Engineer: What is the target?

Analyst: An acyl carrier protein from Verrucomicrobiaceae, or possibly one domain of it. The site is a largely helical surface where Phe46, Met53, Met56, Leu59, Met72 and Val75 offer hydrophobic contact, alongside the polar Ser52 and the charged Asp51, Glu63, Glu69 and Arg77.

Engineer: The binder is a nanobody, and both chains are numbered sequentially.

Target: MAGFPRLRTDQPMPSASTPTPDRIRDLIDGQLIELSAGFGAEDDLFEAGLDSMAIMQLLLLIEENFGVEIPMGEVTRDNFHTTTAITRLVAEKQTA

Starting nanobody: DVQLVESGGGSVQAGGSLRLSCAASGKKFSDYLVGWFRQAPGKEREGVAAGFPSLDLAYYADSVKGRFTVSLDNAENTVYLQMNSLKPEDTALYYCAAATGRVPTFLSVEGYDYWGQGTQVTVSS

Predicted complex (target, then binder):
Amino acid sequence: MAGFPRLRTDQPMPSASTPTPDRIRDLIDGQLIELSAGFGAEDDLFEAGLDSMAIMQLLLLIEENFGVEIPMGEVTRDNFHTTTAITRLVAEKQTA
Amino acid sequence: DVQLVESGGGSVQAGGSLRLSCAASGKKFSDYLVGWFRQAPGKEREGVAAGFPSLDLAYYADSVKGRFTVSLDNAENTVYLQMNSLKPEDTALYYCAAATGRVPTFLSVEGYDYWGQGTQVTVSS
């Protein structure tokens, strides 16, 4: 038997990378809506133009980049109004 | 699973208003993506409005924008469709629908897994 047993396909896949406000911002800016230069982690995304269409697309990007599916009931203003809030939500789902 | 029951349909003259209700049982509406759809005889079912109940940011078909409004009553676990300035073209069987996950587009039937029985709206000239 050769080699490296830890490379079997039943190994847990690497978790999605750690979410940060900057990474969430990068998923949003230019792809979903346009954010101002210097848009910060505590700036309001809804005032910047985040809408339901953009949020639906963001949920797909979150699955692809962080490996989590956000429950529909947690798509709320409080959870989505800043990149910090989205980061916290995504991190919470990664450990759930 | 969620069970959906529509009500509030009826007959009205053009220019009138109706409010449709969709009551949910078993689960809370706030846990779902919610849509309103309609189907006229001989036509495909089309989306009228949909969105995340907790965001108060519904997406509307162009044909109804400015005339129809979706709202949620959490205490009654009921979603409403307020229909104003009704036109004969709005005559249809109206359905509410719910999805647990993302849908390909808000106003297509794909991804909505739970449906009510429909309530008839008839708008006469």

How do they meet?

Analyst: Mainly through the binder's CDR2 and CDR3 loops, with Leu33 contributing from CDR1. All structures here, and all verdicts on whether binding rises, falls or holds, are computed rather than measured. Each candidate is compared with the incumbent, the best design so far.

Engineer: What does Arg102→Tyr do in CDR3?

Analyst: Predicted binding is essentially unchanged, so the incumbent stays. Arginine lies against the target's Met56, Leu59 and Leu60 and forms a salt bridge with Glu63. Tyrosine keeps that packing, reaches the target's Glu69 and Met72, and hydrogen-bonds to the Ile70 backbone, which may offset the lost bridge.

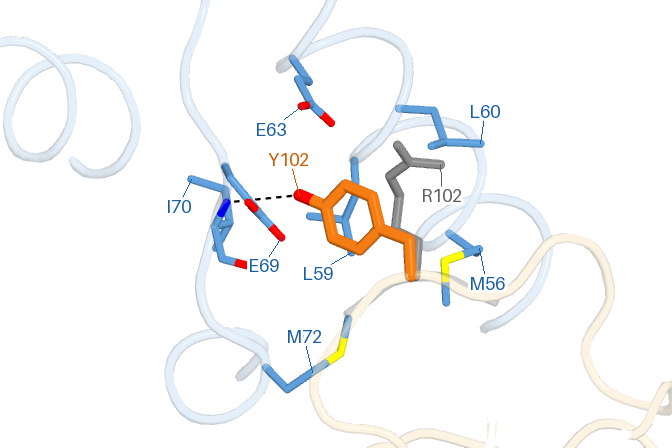
Arg102→Tyr among the target's Met56, Leu59, Leu60, Glu63 and Ile70, with the old side chain gray, the new one orange and target residues blue. The close-ups each come from a single predicted structure, whose polar contacts are dashed; the text counts only contacts that most of the models share.

Engineer: And Arg102→Phe?

Analyst: Predicted affinity is far lower. The complex cannot be modelled with confidence, so there are no reliable new contacts to read. Phenylalanine can make neither arginine's salt bridge nor tyrosine's hydrogen bond, which suggests that a polar tip matters here.

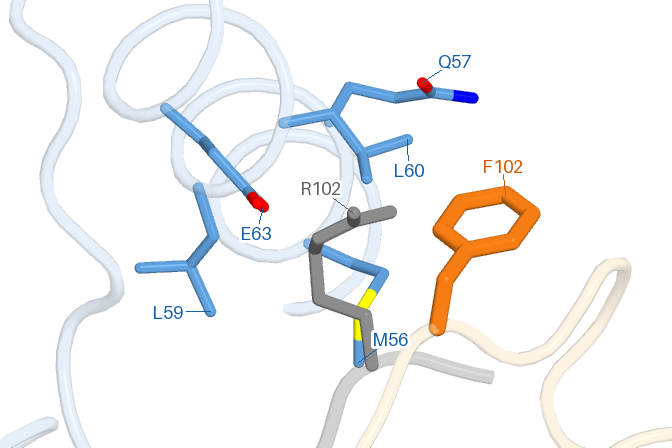
Arg102→Phe with the target's Met56, Leu59, Leu60 and Glu63.

Engineer: What about Leu55→Trp in CDR2?

Analyst: Predicted binding holds about level, and leucine stays. It rests against the target's Phe46, Val75, Thr76 and Arg77, whereas tryptophan finds no stable contact. Its neighbours may compensate: the binder's Pro53 meets the target's Met72 and Gly73, and the binder's Ser54 hydrogen-bonds to the target's Val75 backbone.

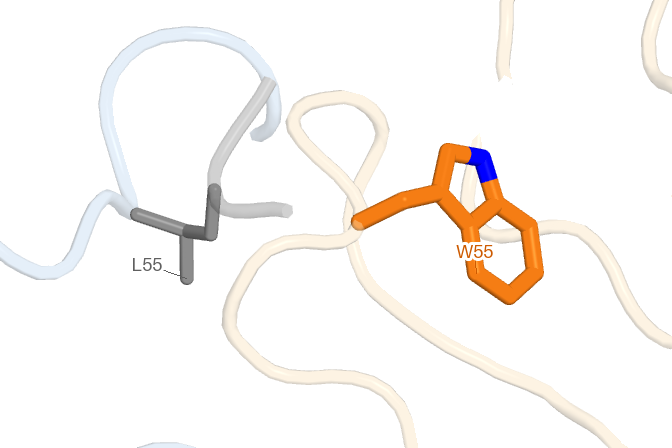
Leu55→Trp, with the old binder laid onto the new pose and no target residue near enough to draw.

Engineer: How does Leu57→Phe fare in the same loop?

Analyst: There is no real change in predicted affinity, so it is not kept. Leucine touches the target's Phe46 and hydrogen-bonds through its own backbone to the target's Ser52. The ring covers Phe46, Asp51 and Ser52 but loses that bond, apparently an even trade.

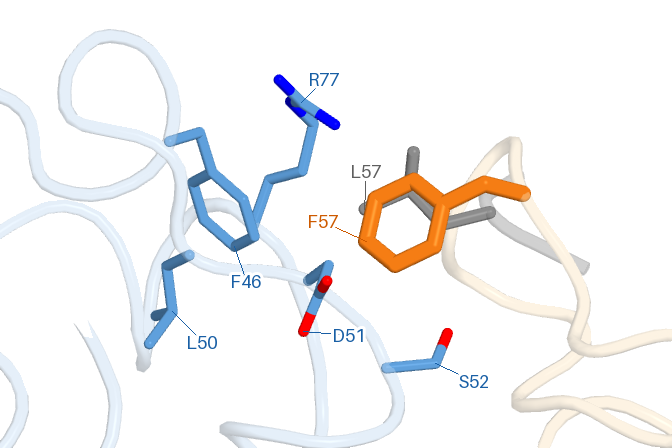
Leu57→Phe beside the target's Phe46, Asp51 and Ser52.

Engineer: And Leu57→Asp?

Analyst: Predicted binding is improved, and this candidate becomes the incumbent. Aspartate gives up the contact with the target's Phe46 but hydrogen-bonds to both the backbone and the side chain of the target's Ser52. A short carboxylate seems to suit this polar spot, even with the target's negatively charged Asp51 nearby.

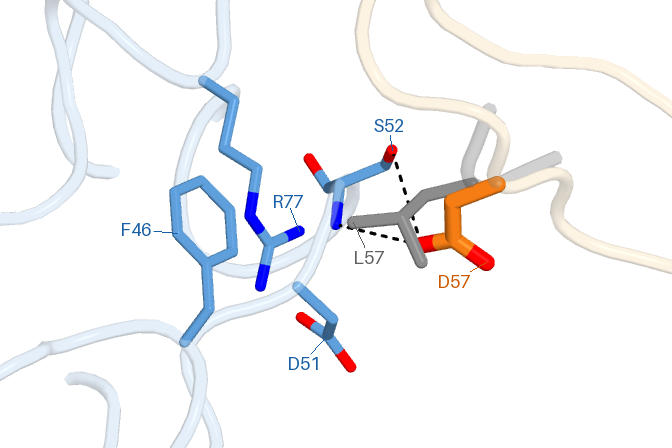
Leu57→Asp beside the target's Phe46, Asp51 and Ser52.

Engineer: What happens with Phe52→Leu, also in CDR2?

Analyst: Predicted affinity is lower. The binder's ring spans the target's Ser52, Ile55, Met56, Met72 and Val75, and leucine retains only Met56. Nearby binder residues shift their contacts, but the smaller side chain probably leaves this broad hydrophobic patch underfilled.

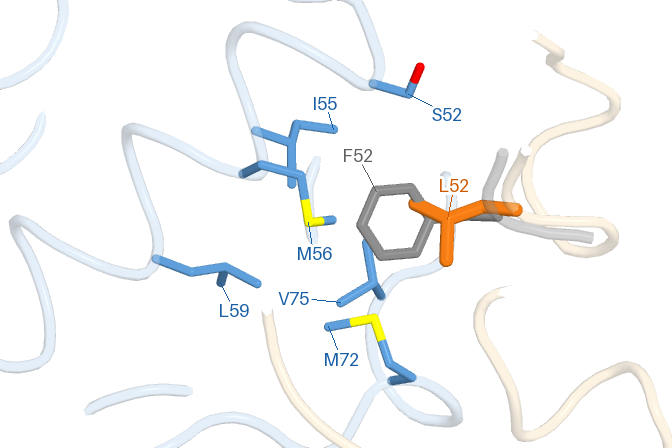
Phe52→Leu with the target's Ser52, Ile55, Met56, Met72 and Val75.

Engineer: What does Asp31→Ser do in CDR1?

Analyst: It leaves predicted binding about where it was. Aspartate only grazes the target's Met72 and Gly73. With serine, the backbone hydrogen-bonds to that of Gly73, and the binder's Leu33 and Val103 gain some packing. These additions bring no clear benefit, so aspartate stays.

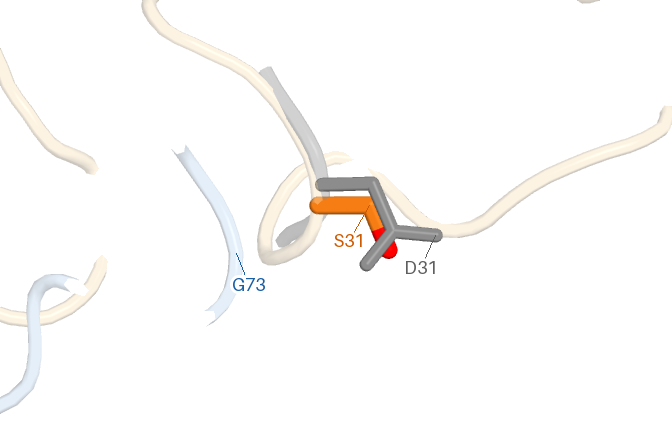
Asp31→Ser near the target's Gly73.

Engineer: What about Gly101→Arg in CDR3?

Analyst: Predicted affinity is higher, making this the new incumbent. Glycine hardly reaches the target's Met72, while arginine lies against the target's Glu69 and forms a salt bridge with it. The binder's Asp31 and Thr100 also gain backbone hydrogen bonds to the target's Gly73 and Met72, respectively. The gain could come from the charge or from a better-seated loop once the flexible glycine is gone.

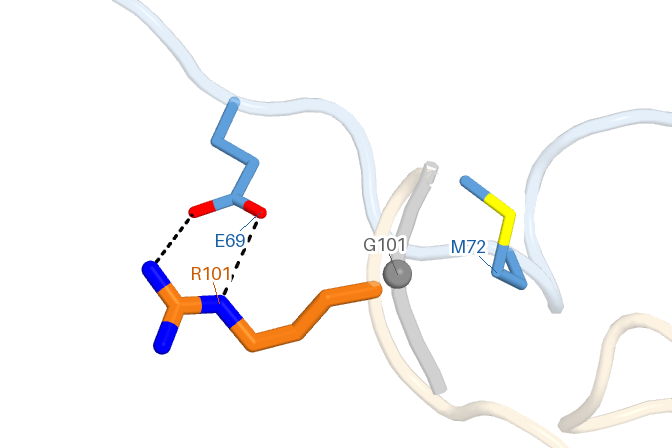
Gly101→Arg with the target's Glu69 and Met72.

Engineer: Next to it, how does Arg102→Met do?

Analyst: Predicted binding is reduced. Methionine preserves the packing against the target's Met56, Leu59 and Leu60 but cannot pair with Glu63. The backbone bonds from the binder's Asp31 and Thr100 disappear too. As with phenylalanine, a side chain without a polar tip appears insufficient.

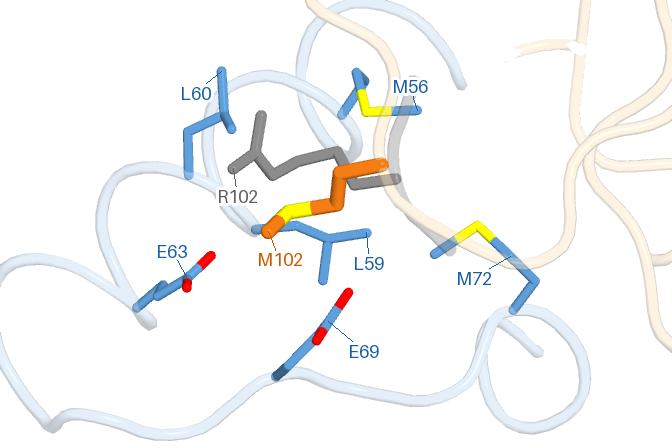
Arg102→Met among the target's Met56, Leu59, Leu60 and Glu63.

Engineer: And Phe106→Met, further along CDR3?

Analyst: Predicted affinity is about the same, and phenylalanine stays. Both side chains sit against the target's Ser52, Met53 and Met56, so a flexible nonpolar chain can apparently stand in for the ring here.

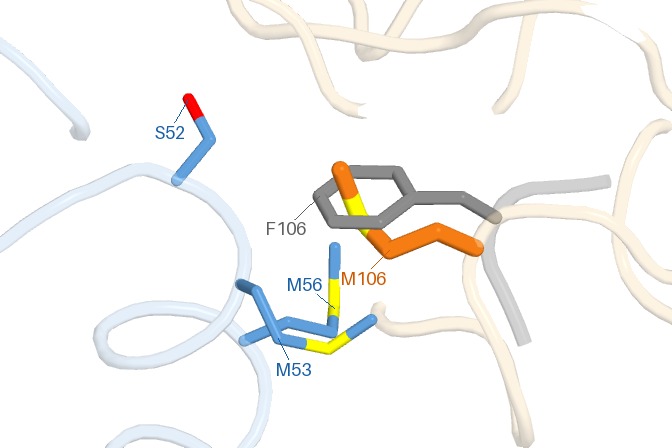
Phe106→Met against the target's Ser52, Met53 and Met56.

Engineer: What does Phe52→Asp give?

Analyst: Much lower predicted affinity. The binder's phenylalanine rests on the target's Ser52, Met56, Met72 and Val75, while aspartate merely brushes Ser52 and Val75. The binder's Arg102 also loses the target's Met56. A short, charged group probably both underfills this greasy patch and pays a price for shedding water.

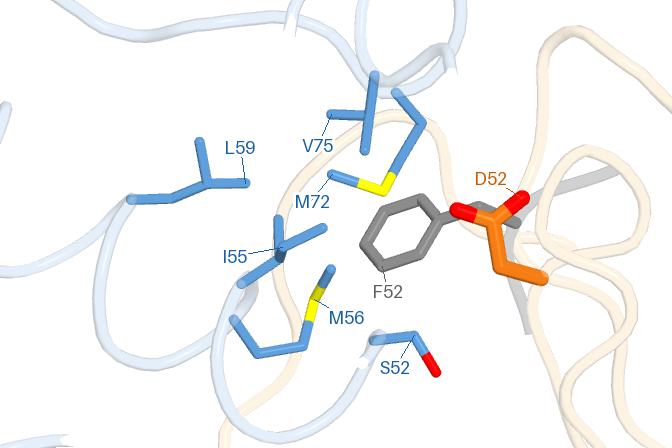
Phe52→Asp with the target's Ser52, Met56, Met72 and Val75.

Engineer: How about Phe106→Tyr?

Analyst: Predicted binding is reduced. Tyrosine gains a hydrogen bond to the backbone of the target's Ser52 but loses the target's Met53, and the binder's Phe52 slips off that serine. Since phenylalanine and methionine both reach Met53, the nonpolar contact may be worth more than the added bond.

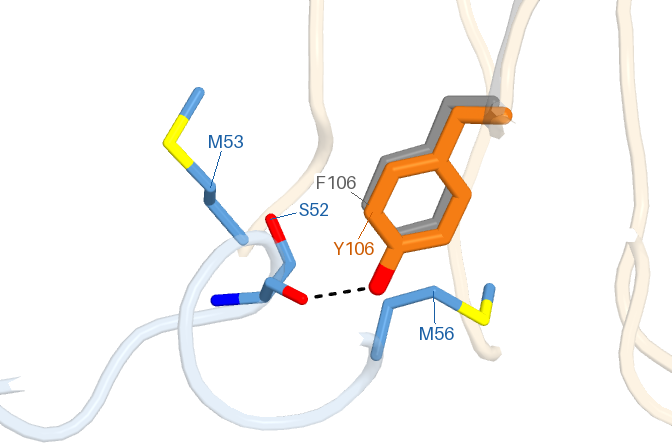
Phe106→Tyr against the target's Ser52, Met53 and Met56.

Engineer: What happens with Val103→Pro in CDR3?

Analyst: Predicted binding is improved, and the mutation is carried forward. Valine only skims the target's Met56, whereas proline settles against it. The binder's Leu33 leaves Met56, and its Arg102 gains the target's Met72. Proline restricts the backbone, so it may also hold the loop in a shape that fits.

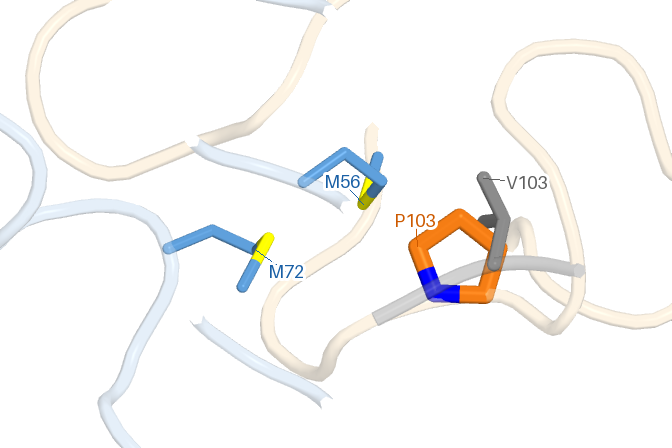
Val103→Pro with the target's Met56 and Met72.

Engineer: On that incumbent, what about Phe52→Met?

Analyst: Predicted affinity is far lower. The binder's ring now touches the target's Ser52, Met72 and Val75, and methionine keeps only Val75. The salt bridge from the binder's Asp56 to the target's Arg77 also goes, as does the contact between the binder's Arg102 and the target's Met72. A flexible chain seems unable to support the interface as the ring does.

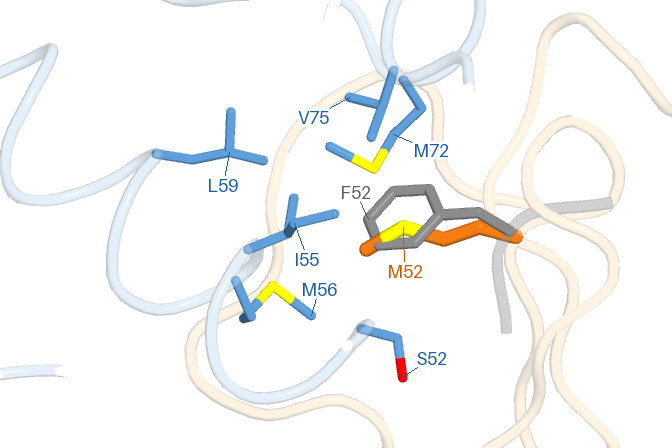
Phe52→Met with the target's Ser52, Met72 and Val75.

Engineer: And Phe52→Leu, now with Arg101 and Pro103 in the binder?

Analyst: Predicted binding is sharply reduced, a larger loss than this mutation caused before. Leucine reaches the target's Met72 and Val75 but not Ser52, and the binder's Arg102 comes off Met72. Those modest changes do not fully explain the size of the drop.

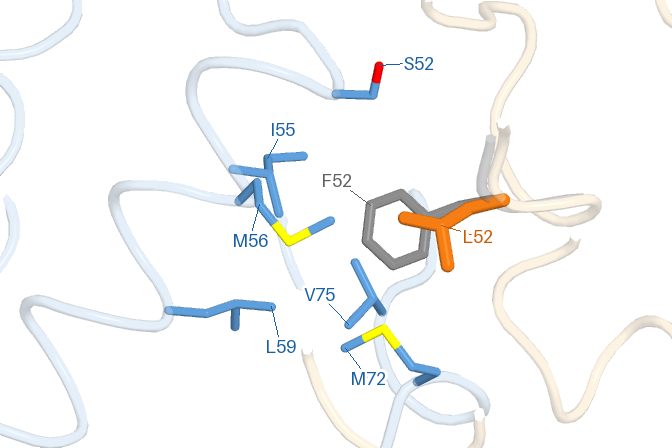
Phe52→Leu with the target's Ser52, Met56, Met72 and Val75.

Engineer: What does Ser30→Arg do in CDR1?

Analyst: Predicted binding is effectively unchanged, so serine stays. Either residue makes only glancing contact with the target's Gly73. At this fringe of the interface, the added charge finds no partner.

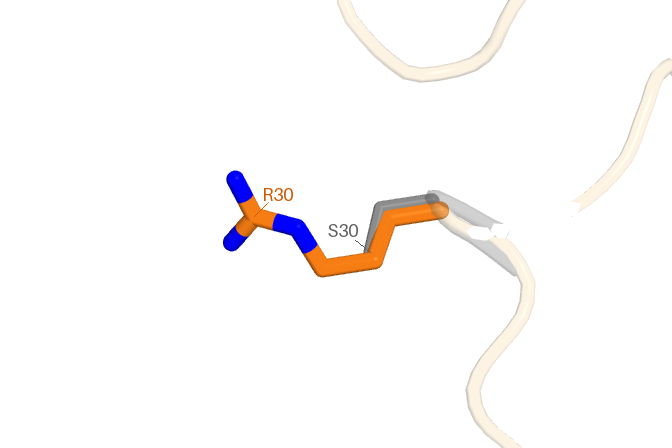
Ser30→Arg, with no target residue close enough to be drawn.

Engineer: How does Phe52→Ile fare?

Analyst: Predicted affinity is much lower. Isoleucine keeps the target's Met72 and Val75 but misses Ser52. As with methionine, the binder's Asp56 loses the target's Arg77, and its Arg102 loses Met72. Hydrophobicity alone seems inadequate here, which points to the ring's size and flat shape.

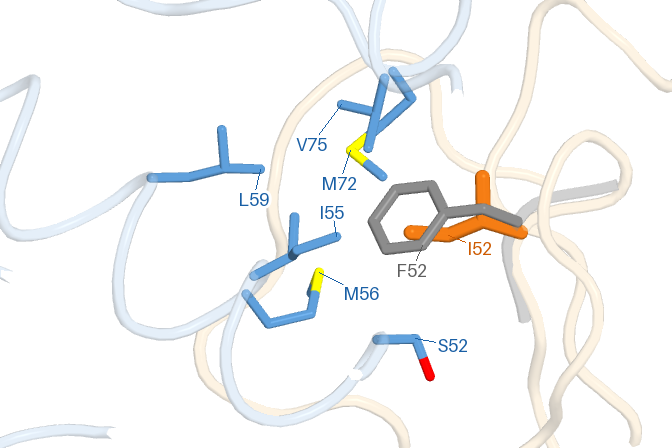
Phe52→Ile with the target's Ser52, Met72 and Val75.

Engineer: What about Asp57→Tyr?

Analyst: Predicted binding is reduced. Tyrosine lies against the target's Asp51 and Ser52 and removes the pairing of like charges with Asp51. However, it replaces aspartate's hydrogen bonding to Ser52 with a bond from its own backbone, as leucine had, and the binder's Ser54 loses the target's Thr76. Aspartate's bonding appears to outweigh the repulsion.

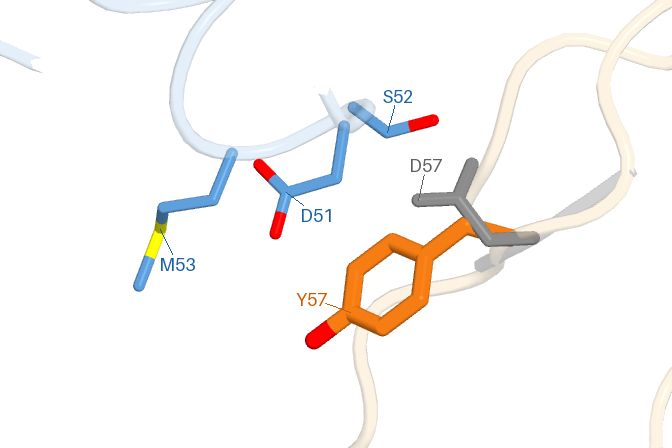
Asp57→Tyr beside the target's Asp51, Ser52 and Met53.

Engineer: And Arg101→Asn?

Analyst: Predicted affinity shows no clear change, so arginine stays. In this incumbent, it touches the target's Glu69 without a salt bridge, while asparagine only grazes the target's Met72. The charge therefore looks dispensable by now, and the earlier gain may owe more to replacing glycine.

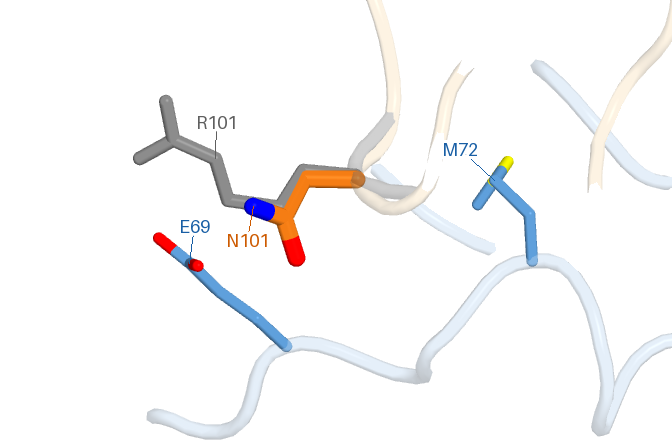
Arg101→Asn with the target's Glu69 and Met72.

Engineer: Which design comes out best overall?

Analyst: The one carrying Leu57→Asp + Gly101→Arg + Val103→Pro. Its predicted affinity is far higher than the starting nanobody's, and its interface is modelled with confidence.

Final nanobody: DVQLVESGGGSVQAGGSLRLSCAASGKKFSDYLVGWFRQAPGKEREGVAAGFPSLDDAYYADSVKGRFTVSLDNAENTVYLQMNSLKPEDTALYYCAAATRRPPTFLSVEGYDYWGQGTQVTVSS

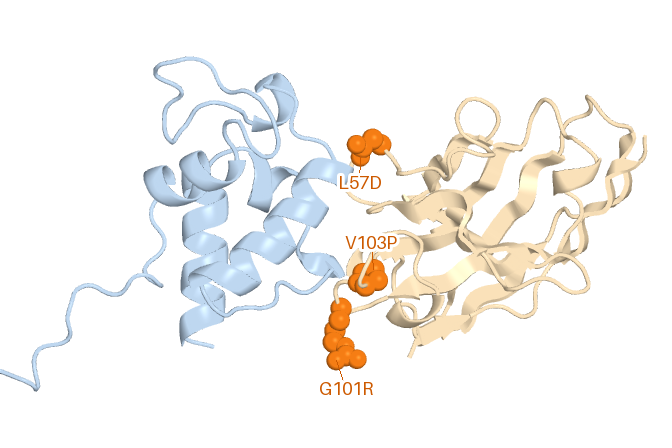
The whole final complex, with the target pale blue, the binder pale orange and the side chains that differ from the start as orange spheres.

Engineer: So what does this target want from a binder?

Analyst: The predictions favor phenylalanine at binder position 52, over the target's Ser52, Met72 and Val75. At binder position 102, they favor a long side chain that packs along the target's Met56, Leu59 and Leu60 and ends in a polar group, such as arginine reaching Glu63.

Around those anchors, they favor aspartate at binder position 57 to hydrogen-bond with the target's Ser52, proline at 103 against the target's Met56, and phenylalanine or methionine at 106 over the target's Met53. At binder position 101, arginine scores above glycine, and asparagine serves about as well as arginine. Binder positions 30, 31 and 55 tolerate the substitutions tried, without gain.

The changes to avoid in the binder, on these predictions, are aliphatic or acidic replacements for Phe52, a purely nonpolar side chain at 102, tyrosine at 106, and trading Asp57 for a bulky ring.